# Tuning a minibinder against a HIRAN domain-containing protein

The target is a HIRAN domain-containing protein from Thomasclavelia ramosa, and the sequence used may be one domain of it.

Target sequence: MGIMNFIKEALREPTKDELTFTKIEEIYSTSYFQPQLEKVISKSMPINNEFILEKFPKNISTVWKYNVYYPKNVRFEKDDKNEHDKNAVKIIVDNTQIGYIPSEKAHKFRKWLDEKRIYNINLKISGGEYIKKLDKSKECYKSSYNYSIKLHLLIKK

Starting binder, with 84 residues and three helices: MEEKSKEELIEEFAESFAEFLEKNFDPEDFSEEFEELIAQFRFFVSVVRSSDSSYEDFLDTKDDFVESLNSVRIYKLYEEFELQ

The site includes the target's N-terminal helix (I3, F6, I7, A10, L11), a strand surface around F21 and L154 bordered by K23, K124 and K150, and a loop containing N67 and Y70. All structures and binding effects described here come from computation rather than measurement.

Each trial alters the best design so far, called the incumbent, and is compared with it. Substitutions always refer to the binder.

## Trial 1: V45→A

V45, in helix 2, only grazes target L11. Shortening it to alanine is expected to hurt. The variant cannot be placed reliably on the target, so the cause is uncertain, though valine may support the nonpolar packing nearby.

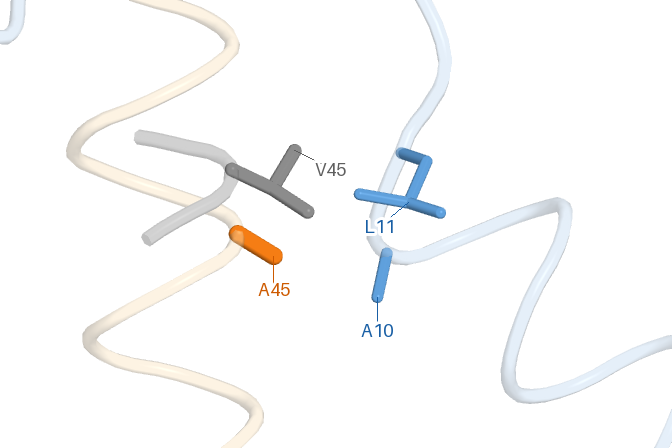
V45→A near target A10 and L11, with the old side chain gray, the new one orange and target residues blue. These views use one predicted model apiece and draw its polar contacts as dashes; only those that persist from model to model count as bonds in the text.

## Trial 2: Y75→F

Y75, in helix 3, hydrogen-bonds to target E50 and rests against E50 and P57. With phenylalanine, predicted affinity is about the same, and the incumbent stays. F75 has no persistent target contact, which suggests that the tyrosine's interactions add little in this pose.

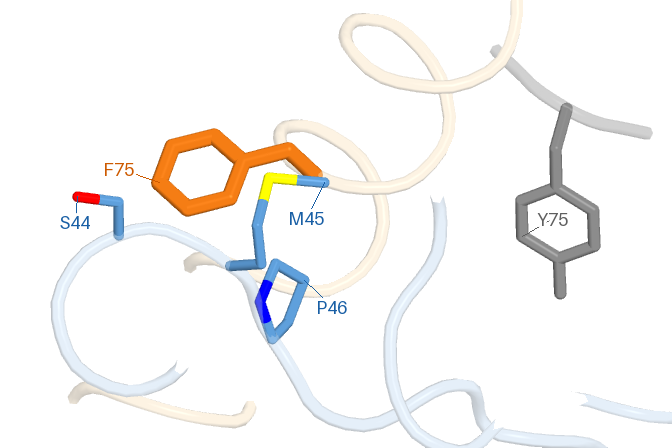
Y75→F with target S44, M45 and P46, the old binder overlaid on the new pose.

## Trial 3: F34→Y and D60→E

F34, in helix 2, lies against target I3 and F6. D60, in helix 3, forms salt bridges with target K23 and K150, close to the like-charged E25. The pair is inferior by the score. No dependable pose emerges. A hydroxyl may be unwelcome in the nonpolar patch, but the two effects cannot be separated.

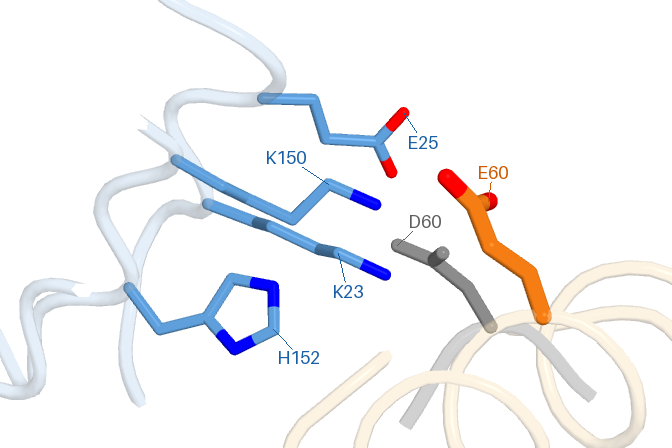
D60→E with target K23, E25, K150 and H152.

## Trial 4: F43→W

F43, in helix 2, nestles among target N120, I121, N122, H152 and L154. Tryptophan is predicted to destabilize the complex. Its contacts are uncertain, but the larger ring may not fit the space phenylalanine fills.

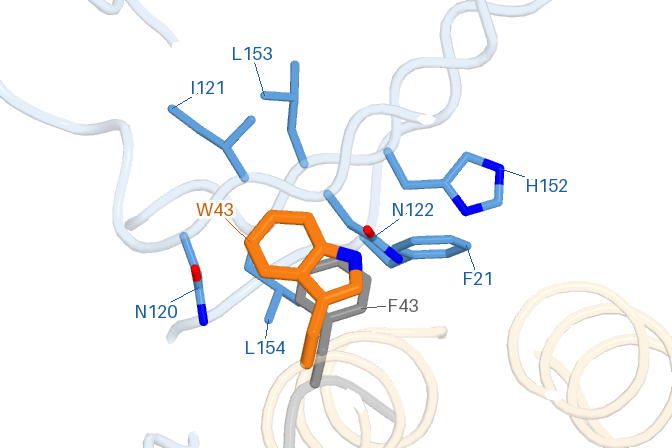
F43→W overlaid on the earlier design's pose, among target residues including F21, N122, H152 and L154.

## Trial 5: F43→R

The same phenylalanine on the target's strands now becomes arginine. Predicted affinity is lower, and again no binding geometry can be trusted. Taken with the tryptophan result, this suggests that the site prefers a nonpolar group of about phenylalanine's size.

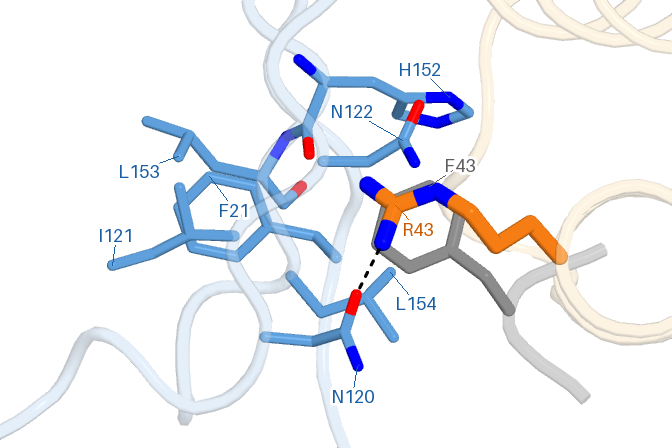
F43→R among target residues including F21, N122, H152 and L154.

## Trial 6: F30→D

F30 sits in the loop before helix 2, without a lasting target contact. Aspartate here is expected to hurt. The complex is too uncertain to read, but the ring may help hold the binder's own helices together, a job poorly suited to a carboxylate.

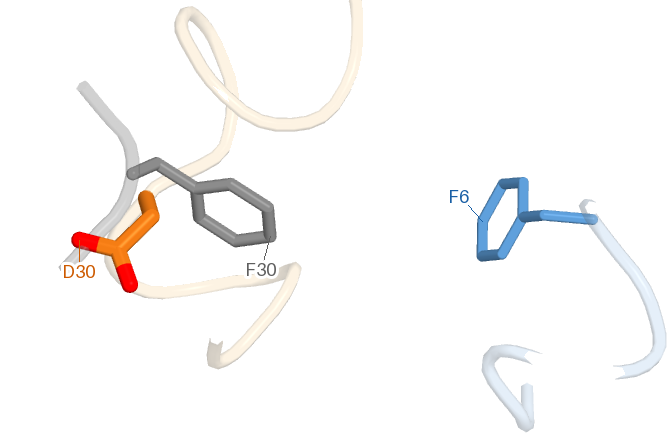
F30→D beside target F6.

## Trial 7: S50→N

S50, at the end of helix 2, touches target L19. Predicted affinity is higher with asparagine, and this variant becomes the incumbent.

N50 lies against target T15 and hydrogen-bonds to it, while the backbones of binder N50 and D52 both bond to the backbone of target L19. The longer amide probably reaches a polar partner that serine cannot, securing this end of the helix.

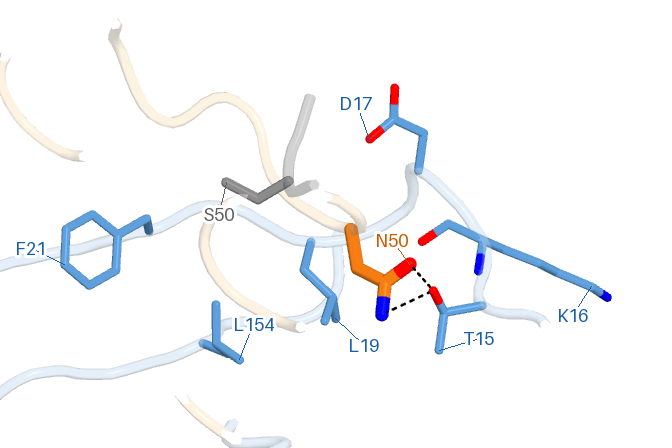
S50→N with target residues including T15, D17 and L19.

## Trial 8: R42→K

R42, in helix 2, contacts target A10 and forms a salt bridge with target E13. Lysine is inferior by the score. It keeps both interactions, but binder N50 and D52 lose their backbone-to-backbone bonds with target L19, although N50 bonds to that backbone in another way. Conserving charge apparently does not guarantee the same interface geometry.

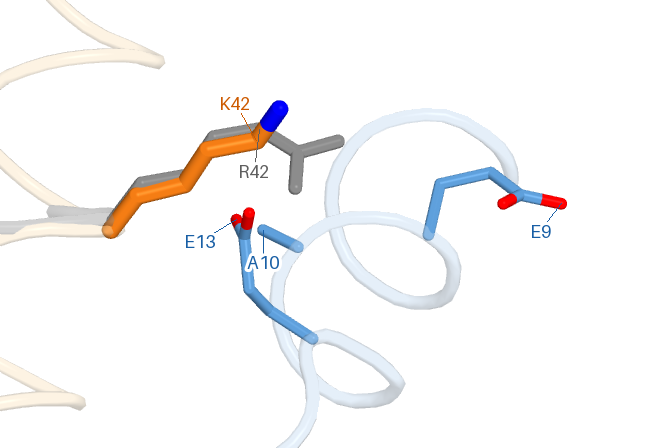
R42→K with target E9, A10 and E13.

## Trial 9: E36→R

E36, in helix 2, makes only glancing contact with target Y70 and K72. Arginine is predicted to stabilize the complex greatly and is carried forward.

The pose shifts, and R36 settles against target Y69 and P71. Binder E35 gains a salt bridge with target K72, and binder F43 reaches target L153, while helix 1 gives up some packing. The likely benefit is twofold: arginine offers a long surface for the loop's rings to rest on, and the new pose lets neighbouring residues engage.

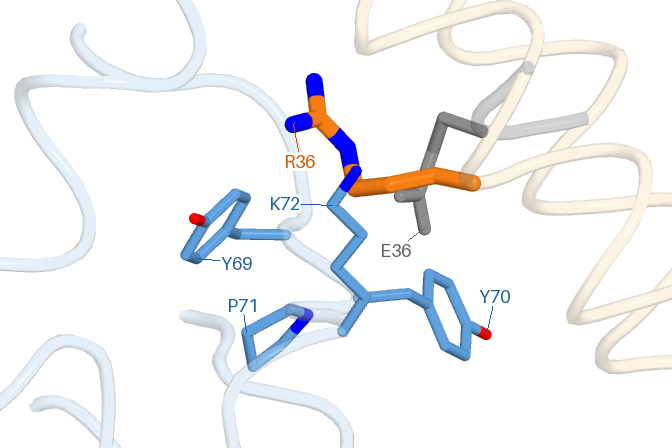
E36→R with target Y69, Y70, P71 and K72.

## Trial 10: E56→D and E82→F

Both glutamates lie in helix 3, and neither touches the target consistently. Together the substitutions lower predicted affinity. The new residues find no steady partners, and binder Y75, Y78 and F81 lose their packing with target M45, I47 and F51, respectively. Aspartate's weaker helix preference could contribute, but neither substitution is tested alone.

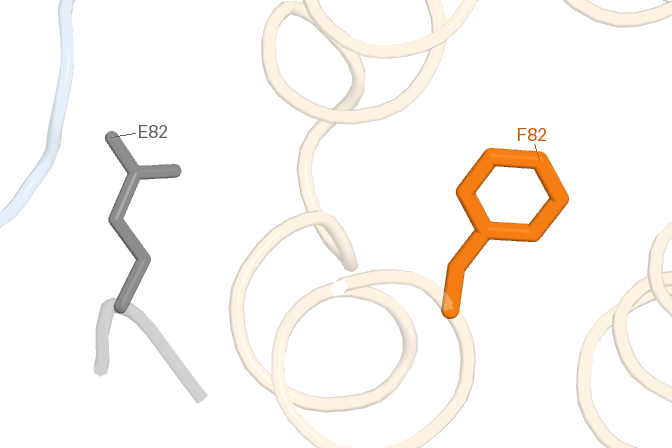
E82→F, with the old binder overlaid on the new pose and no target residue near enough to draw.

## Trial 11: I38→K and D64→H

I38, in helix 2, brushes target F6 and A10. D64, in helix 3, touches target Y70 and forms a salt bridge with target K150. This combination is expected to hurt severely.

In a shifted pose, K38 meets target F6. H64 contacts target Y70, K124 and H152 and makes a backbone hydrogen bond to Y70, but the salt bridge is gone. Placing a charge by the nonpolar helix and removing an acid from among lysines are both plausible costs.

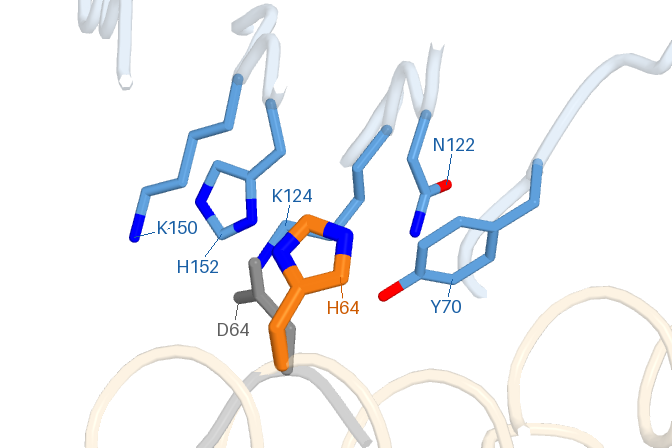
D64→H with target Y70, N122, K124, K150 and H152.

## Trial 12: D60→E and T61→L

In helix 3, D60 pairs with target K23, and T61 scarcely reaches target F21. The variant is superior by the score, so both substitutions join the incumbent.

E60 bridges to target K23 and K150, despite the nearby E25, and L61 packs against target F21. Longer reach for the acid and more nonpolar surface could each help. D60→E also appeared in trial 3, which casts suspicion on F34→Y there, although the surrounding design differs.

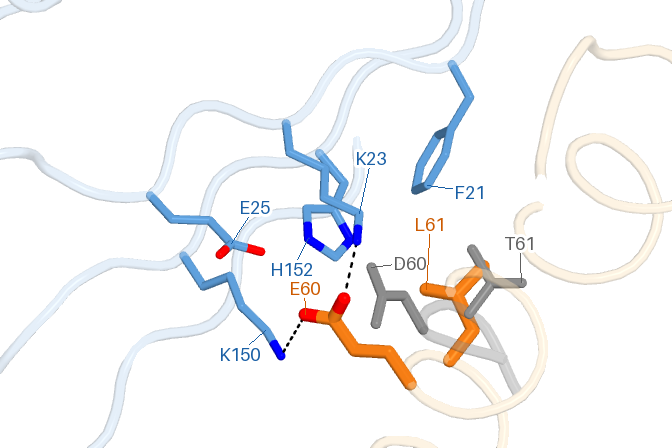
D60→E and T61→L with target F21, K23, E25, K150 and H152.

## Trial 13: Q40→S and S46→E

Q40 rests on target Y70, while S46, further along helix 2, lightly touches target Y119 and L154. The pair is expected to help and is kept.

S40 retains the Y70 contact and hydrogen-bonds to target N122, and E46 hydrogen-bonds to target N120. Binder R36 also gains a bond to the backbone of target Y70. A better polar fit to the two asparagines is a reasonable explanation, with each substitution's share unknown.

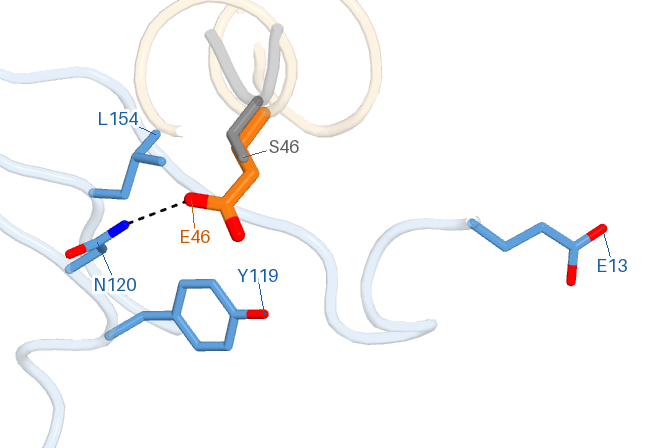
S46→E with target E13, Y119, N120 and L154.

## Trial 14: E82→L

In the current incumbent, E82 lies against target F51, near the end of helix 3. Predicted affinity falls with leucine. L82 holds no steady contact, and binder I74 loses its packing with target I60. As with phenylalanine in trial 10, a nonpolar residue finds no partner here, perhaps because the position is largely exposed.

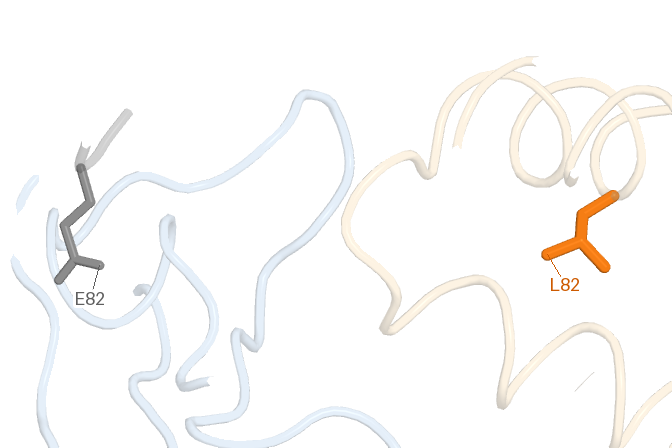
E82→L, with the old binder overlaid on the new pose and no target residue within drawing range.

## Trial 15: E22→I

E22, in helix 1, leans on target I3. Isoleucine leaves predicted affinity essentially unchanged and is not adopted. It touches the same residue, so glutamate's carbon chain may already provide what this contact needs.

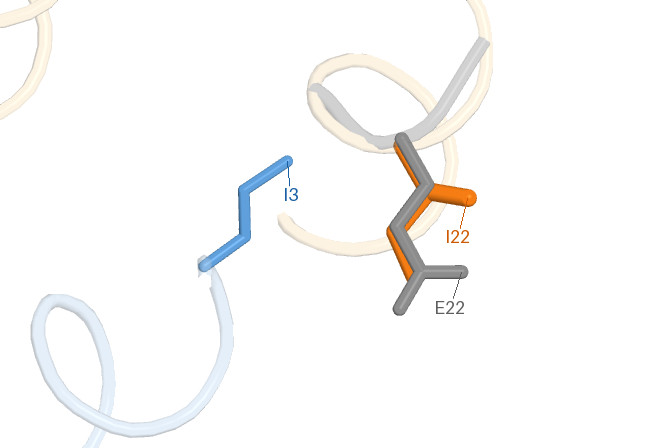
E22→I beside target I3.

## Trial 16: R49→E and L61→V

R49, in helix 2, hydrogen-bonds to the backbone of target L11 and lies against target P14. L61 covers target F21. The substitutions are predicted to destabilize the complex.

E49 only skims target L11, while V61 still contacts F21. Glutamate cannot donate arginine's hydrogen bond to a backbone carbonyl, which may explain the loss, though valine's smaller surface could also matter.

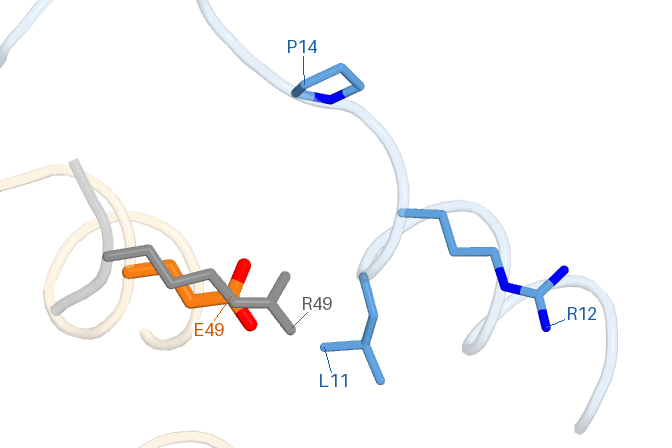
R49→E with target L11, R12 and P14.

## Trial 17: E33→D and E35→R

Early in helix 2, E33 hydrogen-bonds to target N67, and E35 forms a salt bridge with target K72. Predicted affinity is lower, and the incumbent stands.

Neither new residue keeps a steady contact, and binder R36 loses packing with target P71 and K72. Aspartate may be too short for the hydrogen bond, and arginine may be repelled by the lysine.

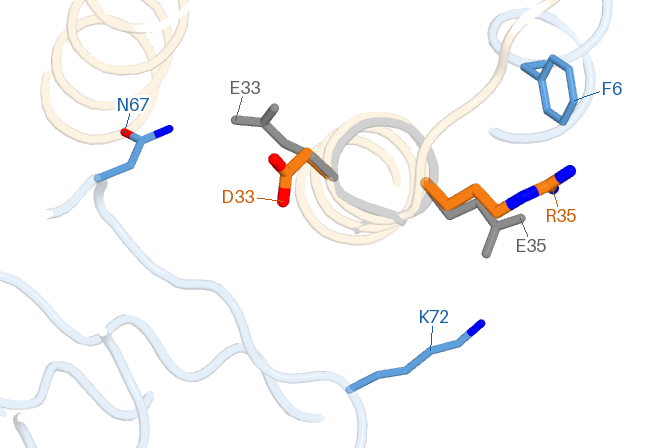
E33→D and E35→R with target F6, N67 and K72.

## The final design

The best design comes from trial 13 and carries E36→R, Q40→S, S46→E, S50→N, D60→E and T61→L. Its predicted affinity is far higher than that of the starting binder, and its interface is modelled with confidence.

Final sequence: MEEKSKEELIEEFAESFAEFLEKNFDPEDFSEEFERLIASFRFFVEVVRNSDSSYEDFLELKDDFVESLNSVRIYKLYEEFELQ

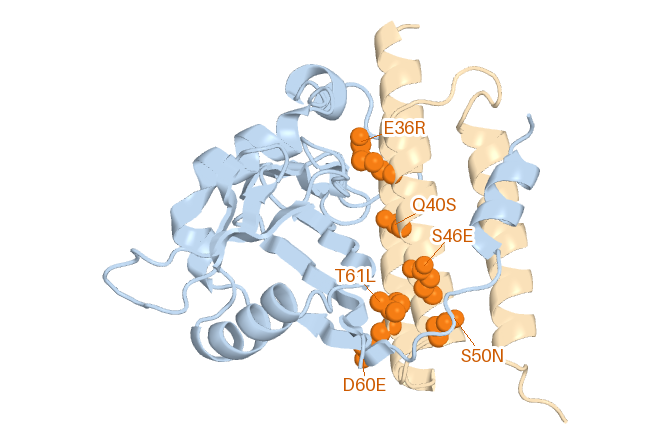
The final complex, with the target pale blue, the binder pale orange and side chains that differ from the start as orange spheres.

## What this target wants from a binder

The predictions favor an interface centred on binder helix 2. Phenylalanine at 43 fits the target's strands, while binder F34, I38, F41 and V45 present a nonpolar face to its N-terminal helix. Arginine at 36, against the target's Y69–K72 loop, gives the largest predicted gain, and asparagine at 50 helps near target T15 and L19. Arginine is preferred to lysine at 42.

Paired substitutions support other choices less directly. They favor binder acids at 35, 60 and 64 facing target lysines, leucine at 61 over target F21, and arginine at 49 for the target backbone. Binder E33, S40 and E46 supply hydrogen bonds to target asparagines.

The predictions argue against tryptophan or arginine at binder position 43, alanine at 45 and aspartate at 30, and more tentatively against charge at 38 or charge reversal at 35 and 49. Added hydrophobicity at the edges, at 22 or 82, brings no expected benefit.